Mutating an antibody Fv against MK0666

The target was UPF0305 protein MK0666 from Methanopyrus kandleri.

Target sequence: MLRRDAWRQARFVHPRSYREKILRSLFFALTARINQMRRLDPEEYPEDPIEGYDRFLEIVREYAEDPDYDSPLLLLYESLSAAYAIFLRGEPVHPPGTEFPGVGKVRRTDDCYYCPIKERREDQPGSFCTLCPAEQDPEVVS

Starting Fv, numbered sequentially along each chain: VH: QITLKESGPTLVKPTQTLTLTCTVSGFLLTDYAMNWIRQPPGKALEWLGVIDSDDDKYYNAAFMSRLTITKDNSKNQVVLTMNNMDPVDTATYYCARQHAKPDRRFFLYWGQGTLVTVSS VL: DIQMTQSPSSLSASVGDRVTITCKASQDIKKKLAWYQQKPGKAPKLLIYDASKRFTGVPDRFSGSGYGTDFTFTISSLQPEDIATYFCQQYDNSRWTFGQGTKLEIK

A model of the two together, with the target as the first chain:
């Protein structure tokens, strides 16, 4: 198990640079996803119950209540990107190629998406990992 | 308005190579996987292959030795190339857009189809 | 490959009749089954997805049921415009396979 402490220490190398790298990757994903959402074909999405939507809203509330989070607009954009990825595309919240320095990358195979940090993050308040289609990367060990 | 239209030769001689083009409008090929499916006269539909939004290709094993699918995102075109045609390959050939969700990979939009006859 | 066995291959019925068509998968495909209508010289048109859900704009007389390997498509009251070939398609894996079709005619 890659422990939470080891993951936090990977951020230690350059916390501002690490966070900025994640935010840049999310910004590009958000931009691409917003453009895809504007091209959404509503005929592909007949009225259906959305499995996991109630849990998604709970996570958004947990994220909004985080005292370290101070941007309502960024919360909205991140939440919309996550909803689109999870519910409309079946894609990981962090796009393939997203780096977690010192840990690994989100990667895709023919059949599956793998996330290097899912096991570590999924029990944290405000984490979308329990709804994310990516699985824990088995090659990333603690 | 979403449209798909197959074009290409309607008559091909045995051993020749078939090239069919699917021209799409109303959506981007970078957003959807595109499939080729054929229907021999009076028989069931057969899936031939797919090219996804990221240009990864997957082919039906029965045809993969003589089948190539390519696309040009800027021209909104998906191209099927099938070598060494035989009279048993006589069929109506369709392109179809795959549903965007992985657990719902049925086909909502189809081209009108083009009949290809293989005979000498 | 997942074999889709459809029956009957043809069916003749009167306007107003209840029509039933079945599809059997050679292995468990859960609910990953669609039903299509195909009129002569036309591309297939989606009617039912996920075994039982009507697609947008599809009349209520069309319905589907089933899970696993055995699936049923029903037209509750046949109309003259329902003359077509109907077929199922599985999408549980990446090698899509189709039933051979049921040709529906009016008596």
């Amino acid at each position: 198990m890659l422990r939470r402490d080891a993951w936090r220490q990977a951020r230690f190398v350059h916390p501002r640079s690490y966070r900025e790298k994640i935010l840049r990757s999310l910004f590009f994903a958000l931009t691409a996803r917003i453009n895809q959402m504007r091209r959404l074909d509503p005929e592909e999405y007949p009225e259906d119950p959305i499995e996991g939507y109630d849990r998604f809203l709970e996570i958004v509330r947990e994220y909004a209540e985080d005292p370290d989070y101070d941007s309502p607009l960024l919360l909205l954009y991140e939440s919309l990107s996550a909803a689109y990825a999870i519910f409309l595309r079946g894609e990981p919240v962090h796009p393939p190629g997203t780096e977690f320095p010192g840990v690994g990358k989100v990667r895709r195979t023919d059949d599956c998406y793998y996330c290097p940090i899912k096991e570590r993050r999924e029990d944290q308040p405000g984490s979308f990992c329990t709804l994310c289609p990516a699985e824990q990367d088995p090659e990333v060990v603690s | 308005q979403i449209t798909l239209k197959e074009s290409g030769p309607t008559l091909v001689k045995p051993t020749q190579t078939l090239t069919l083009t699917c021209t799409v409008s109303g959506f981007l090929l970078t957003d959807y996987a595109m499939n080729w499916i054929r229907q021999p006269p009076g028989k069931a539909l057969e899936w031939l292959g797919v090219i996804d939004s990221d240009d990864d290709k997957y082919y039906n094993a029965a045809f993969m030795s003589r089948l190539t699918i390519t696309k040009d995102n800027s021209k909104n075109q998906v191209v099927l190339t099938m070598n060494n045609m035989d009279p048993v390959d006589t069929a109506t050939y369709y392109c179809a857009r795959q549903h965007a969700k992985p657990d719902r990979r049925f086909f909502l939009y189809w081209g009108q189809g083009t009949l290809v006859t293989v005979s000498s | 490959d997942i074999q889709m066995t459809q029956s009957p291959s043809s069916l003749s019925a009167s306007v107003g009749d209840r029509v039933t068509i079945t599809c059997k998968a050679s292995q468990d495909i859960k609910k990953k089954l669609a039903w299509y209508q195909q009129k002569p010289g036309k591309a297939p048109k989606l009617l039912i997805y996920d075994a039982s859900k009507r697609f947008t704009g599809v009349p209520d007389r069309f319905s589907g049921s089933g899970y696993g390997t055995d699936f049923t498509f029903t037209i509750s009251s046949l109309q003259p415009e329902d003359i077509a070939t109907y077929f199922c398609q599985q999408y549980d894996n990446s090698r899509w396979t189709f039933g051979q079709g049921t040709k529906l005619e009016i008596k």

All structures here were computed, so read every effect on binding as a prediction rather than a measurement.

With heavy Y58H introduced, the predicted verdict for binding was little change. In CDR-H2, the tyrosine had hydrogen-bonded to target D110, whereas histidine simply rested against that loop residue. Heavy H99 also picked up contact with target Y45. The hydrogen bond seemed dispensable, but the swap offered no advantage and the starting design stayed.

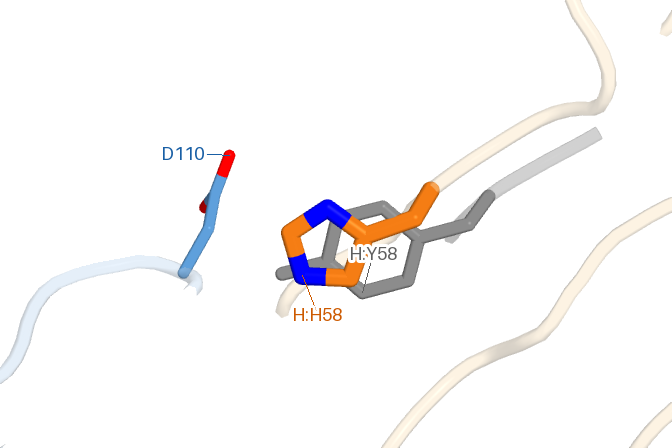
Heavy Y58H beside target D110, with the old side chain in gray, the new one in orange and target residues in blue. The close-ups each come from a single predicted structure, whose polar contacts are dashed; the text counts only contacts that most of the models share.

As for heavy K101I, the binder ended up with weaker predicted binding. This CDR-H3 lysine had hydrogen-bonded to the backbone of target F87 and leaned on L88. Isoleucine is branched near the backbone and has no side-chain donor, which may have suited the spot poorly. The mutant could not be placed reliably, though, so that remained a guess. It was dropped.

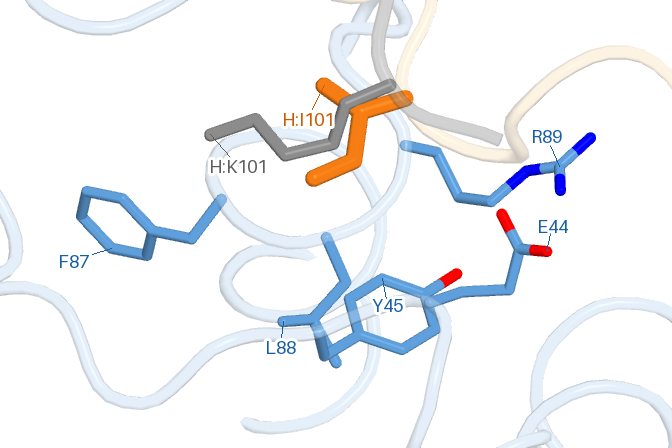
Heavy K101I with target F87, L88 and R89, alongside E44 and Y45.

Heavy Q98H was expected to leave binding roughly as it was. The glutamine, also in CDR-H3, had only grazed target E44, so there was presumably little to lose. Where the histidine sat was uncertain, and the glutamine was retained.

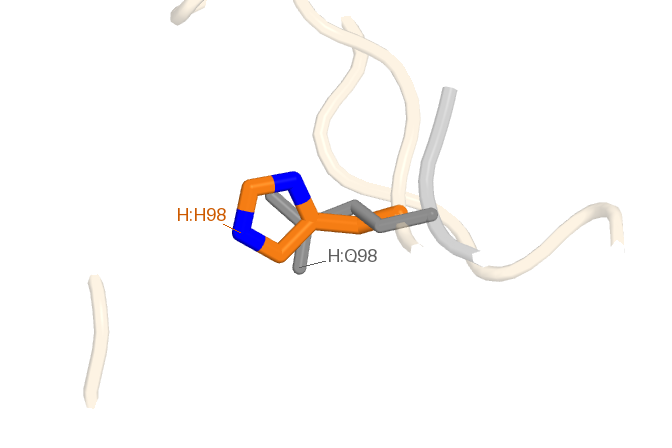
Heavy Q98H, with no target residue near enough to be drawn.

When heavy K101H went in, the predicted verdict was improvement. Histidine gave up the lysine's hydrogen bond to target F87 but lay against L88, R89 and G90, where a helix runs into a loop. Heavy H99 gained contact with target Y45, while heavy A100 lost its backbone hydrogen bond to target E44. Given the isoleucine result, a flat, polar ring seemed to fit this surface better than either a flexible or a branched chain. This became the best design so far.

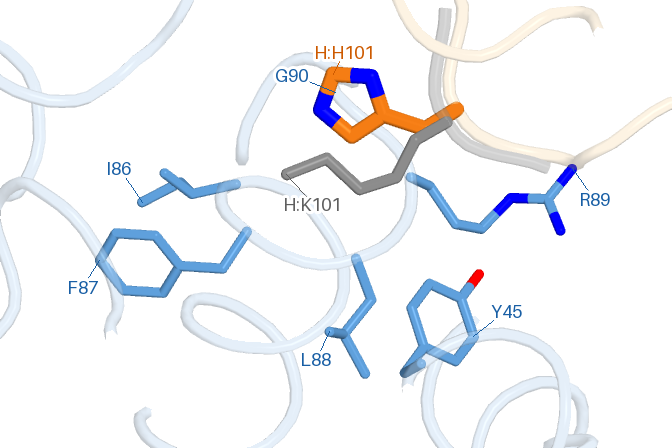
Heavy K101H with target Y45 and the stretch from I86 to G90.

As for heavy Y109T, the mutant was modelled to bind about as well as the best design so far. The tyrosine at the end of CDR-H3 had both touched and hydrogen-bonded to target D41, while the shorter threonine found no lasting partner. Other losses included the salt bridge from heavy R97 to D41. Meanwhile heavy D56 paired with target R108 and heavy Y58 engaged target D110, which may have compensated. The mutation was not kept.

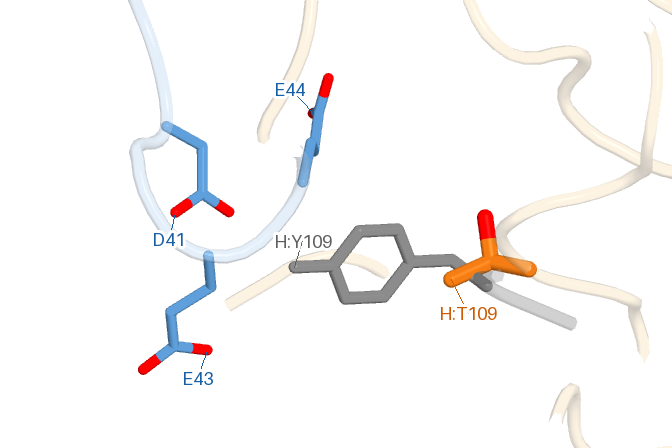
Heavy Y109T near target D41, E43 and E44.

Heavy L108K was expected to weaken binding. The CDR-H3 leucine had nestled against target E43 and E44, but lysine touched only E43 and formed no salt bridge. Some packing appeared elsewhere, yet heavy D31, Y32 and H101 lost contacts with target Q36, E44 and L88, respectively. Glutamates have nonpolar stems as well as charged tips, and covering those stems may have mattered more than offering an opposite charge. Leucine stayed.

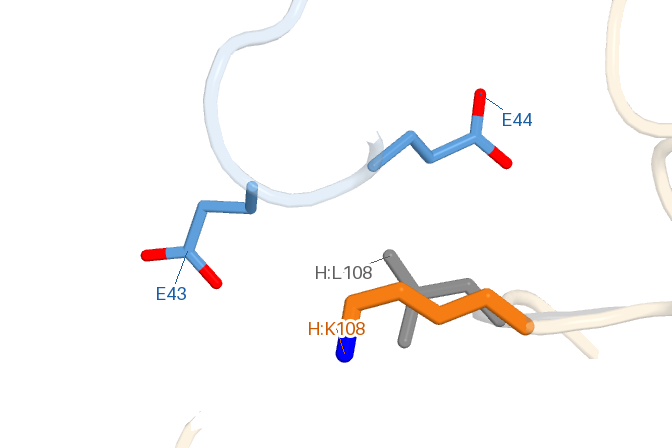
Heavy L108K beside target E43 and E44.

With light K53N introduced, the predicted verdict was a large impairment. This CDR-L2 lysine had formed a salt bridge with target D48 in the starting design, but had no consistent contact in the best design so far, and the mutant gave no trustworthy structure. Losing a positive charge near an acidic patch might have mattered, but the contacts did not explain so large a drop. The mutation was discarded.

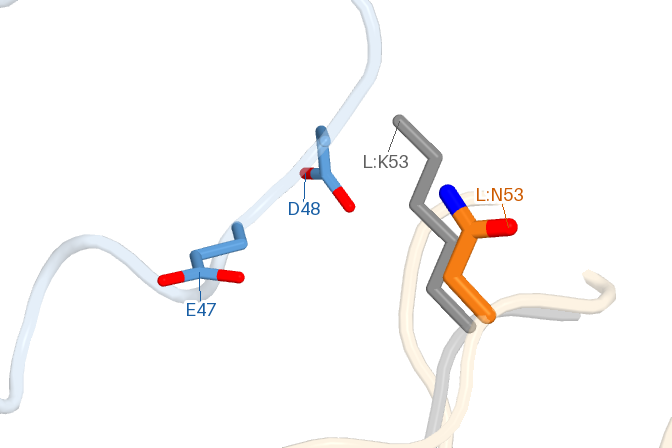
Light K53N with target E47 and D48.

As for heavy Y32L, the binder came out worse in the prediction. The CDR-H1 tyrosine had rested on target E44. Leucine lacks both its broad ring and its hydroxyl, and perhaps matched these charged surroundings less well, although its placement was too uncertain to tell. The tyrosine was kept.

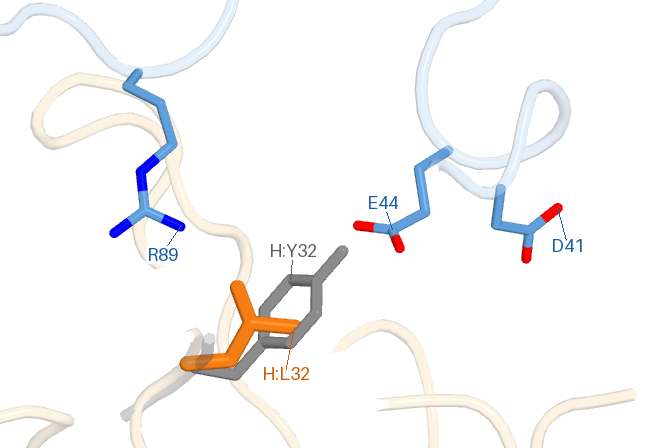
Heavy Y32L with target D41, E44 and R89.

Heavy P102K was expected to improve binding greatly. Proline at this CDR-H3 position had touched only target G90. Lysine kept that contact, stretched along target D111 and Y113, and hydrogen-bonded to the backbone of D111, while its own backbone bonded to that of target R89. Replacing proline frees a backbone NH and loosens the loop, so the benefit plausibly came from the main chain as well as the longer side chain.

Around it, heavy A100 regained its backbone hydrogen bond to target E44 and light S94 bonded to target D111, although heavy I2, D31 and Y32 let go of target D41, Q36 and E44, respectively. Heavy K101H+P102K was now the best design so far.

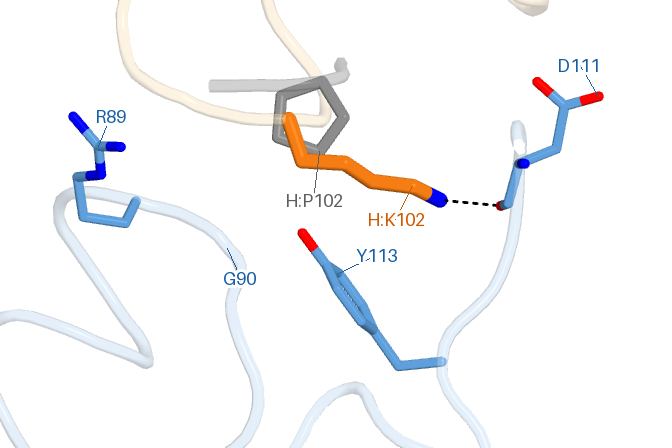
Heavy P102K with target R89, G90, D111 and Y113.

When heavy D52Y was added, the computed verdict was essentially no change. The CDR-H2 aspartate had made a salt bridge with R108 on a target strand, and tyrosine put no stable contact in its place. That ion pair apparently contributed little, as often happens when water competes for the charges. The mutation was not carried forward.

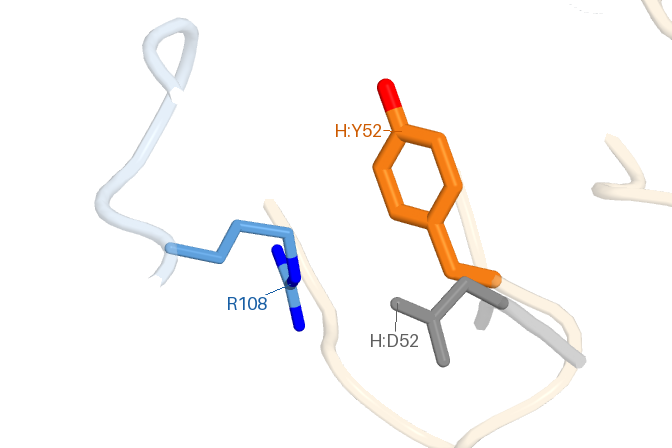
Heavy D52Y beside target R108.

As for heavy L108K, now tried on top of heavy K101H+P102K, predicted binding ended up slightly worse. The lysine merely brushed target E43 and E44, where leucine had sat against both. Heavy K102 gained a salt bridge with target E91, but came close to the like-charged R89 and lost its hydrogen bond to D111. Heavy A100 also lost hold of target E44 and R89. Once more, charge seemed a poor substitute for fit, and leucine was retained.

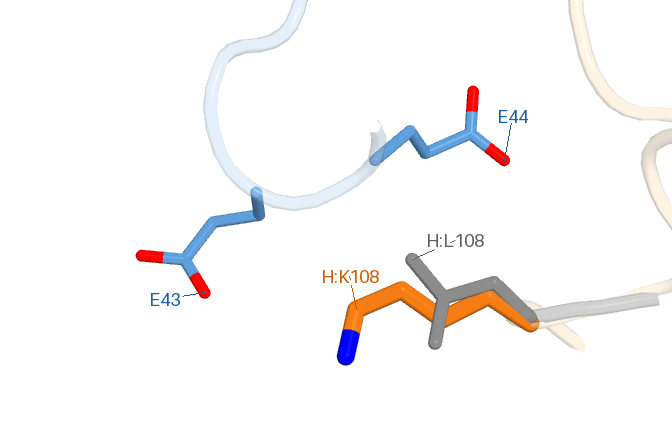
Heavy L108K in the K101H+P102K background, with target E43 and E44.

Heavy A100P was expected to improve binding slightly. The CDR-H3 alanine had made a backbone hydrogen bond to target E44 and touched R89. Proline lost that bond but settled its ring against target E44, Y45 and R89. The broader packing, perhaps helped by a stiffer loop, seemed just enough to cover the loss. Heavy A100P+K101H+P102K became the best design so far.

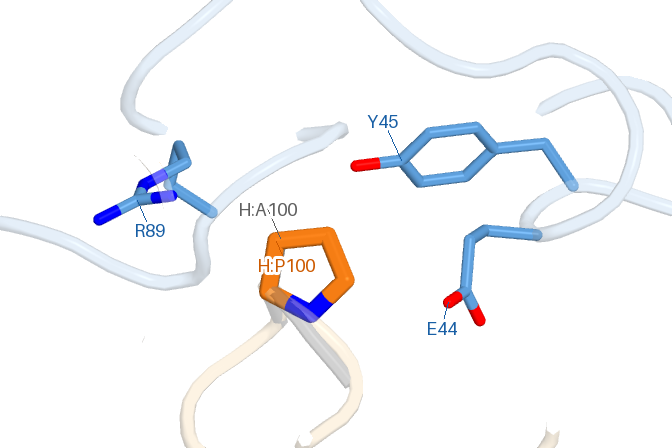
Heavy A100P with target E44, Y45 and R89.

With heavy P100M introduced, the predicted verdict was impairment. Methionine still touched target R89 and reached L40, but left E44 and Y45, and heavy K102 no longer lay against target D111. New contacts elsewhere, including a salt bridge from light K31 to target E51, did not make up the difference. Taken with alanine and proline, this suggested that the position preferred a compact residue. Proline stayed.

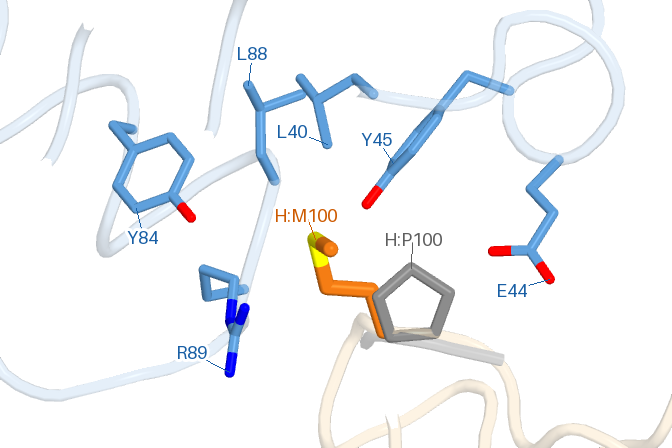
Heavy P100M among target L40, E44, Y45, Y84, L88 and R89.

As for heavy L108H, the binder ended up binding worse in the model. Histidine only skimmed target E44, losing leucine's fit against E43 and E44, and the Fv shifted on the target. Heavy T30 and Y32 found hydrogen bonds to target Q36 and E44, respectively. However, heavy R97 lost its salt bridge to target D41, and heavy H99 lost its bond to the E44 backbone and its contact with Y45. Like lysine, this polar replacement seemed unable to reproduce leucine's packing, and it was dropped.

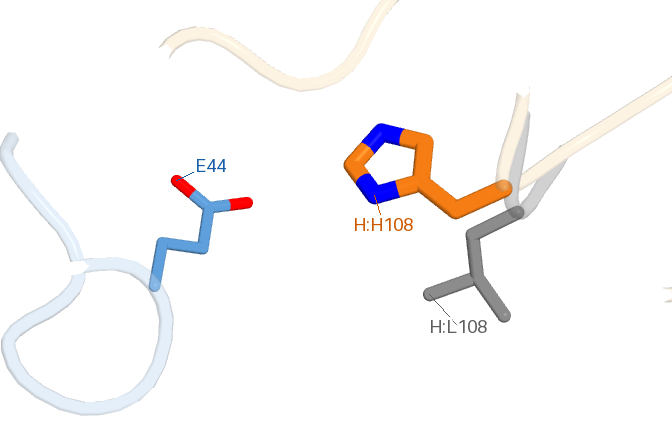
Heavy L108H near target E44, with the previous binder superimposed on the new pose.

The best design overall was heavy A100P+K101H+P102K with the light chain unchanged. It was predicted to bind far better than the start, with moderate confidence in the modelled interface.

Final sequence: VH: QITLKESGPTLVKPTQTLTLTCTVSGFLLTDYAMNWIRQPPGKALEWLGVIDSDDDKYYNAAFMSRLTITKDNSKNQVVLTMNNMDPVDTATYYCARQHPHKDRRFFLYWGQGTLVTVSS VL: DIQMTQSPSSLSASVGDRVTITCKASQDIKKKLAWYQQKPGKAPKLLIYDASKRFTGVPDRFSGSGYGTDFTFTISSLQPEDIATYFCQQYDNSRWTFGQGTKLEIK

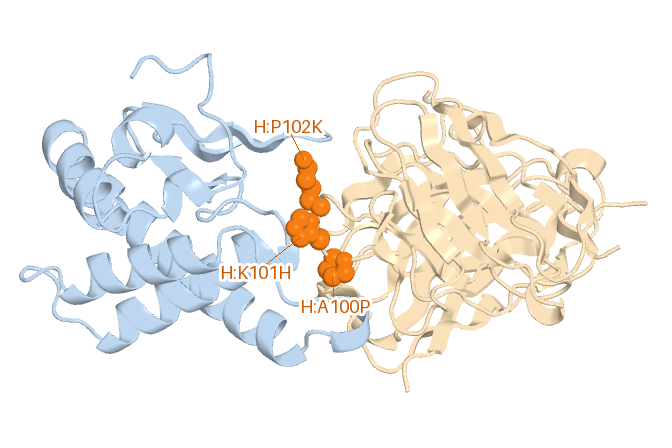
The final complex, with the target in pale blue, the binder in pale orange and the side chains of heavy A100P+K101H+P102K as orange spheres.

Taken together, the predictions favored a CDR-H3 that fitted closely around target E44, Y45 and L88 to G90, and reached on to D111 and Y113. That meant a compact residue at heavy 100, a flat polar ring at heavy 101 and, for the largest gain, a long side chain with an available backbone NH at heavy 102, where lysine was the only replacement tried.

Around that core, heavy R97 paired with target D41 and E44, heavy D31 with target R39, and heavy R105 with target D111, which light S94 also hydrogen-bonded. Heavy H99 lay against target E44 and Y45, and light Y49 and F55 covered target P46. None of these binder residues was mutated, so their individual worth remained untested.

The predictions also favored keeping a nonpolar leucine at heavy 108 despite its acidic neighbors, tyrosine at heavy 32 and especially lysine at light 53, while heavy 52, 58, 98 and 109 tolerated the swaps tried. They argued against lysine or histidine at heavy 108, isoleucine at heavy 101 and a long methionine at heavy 100.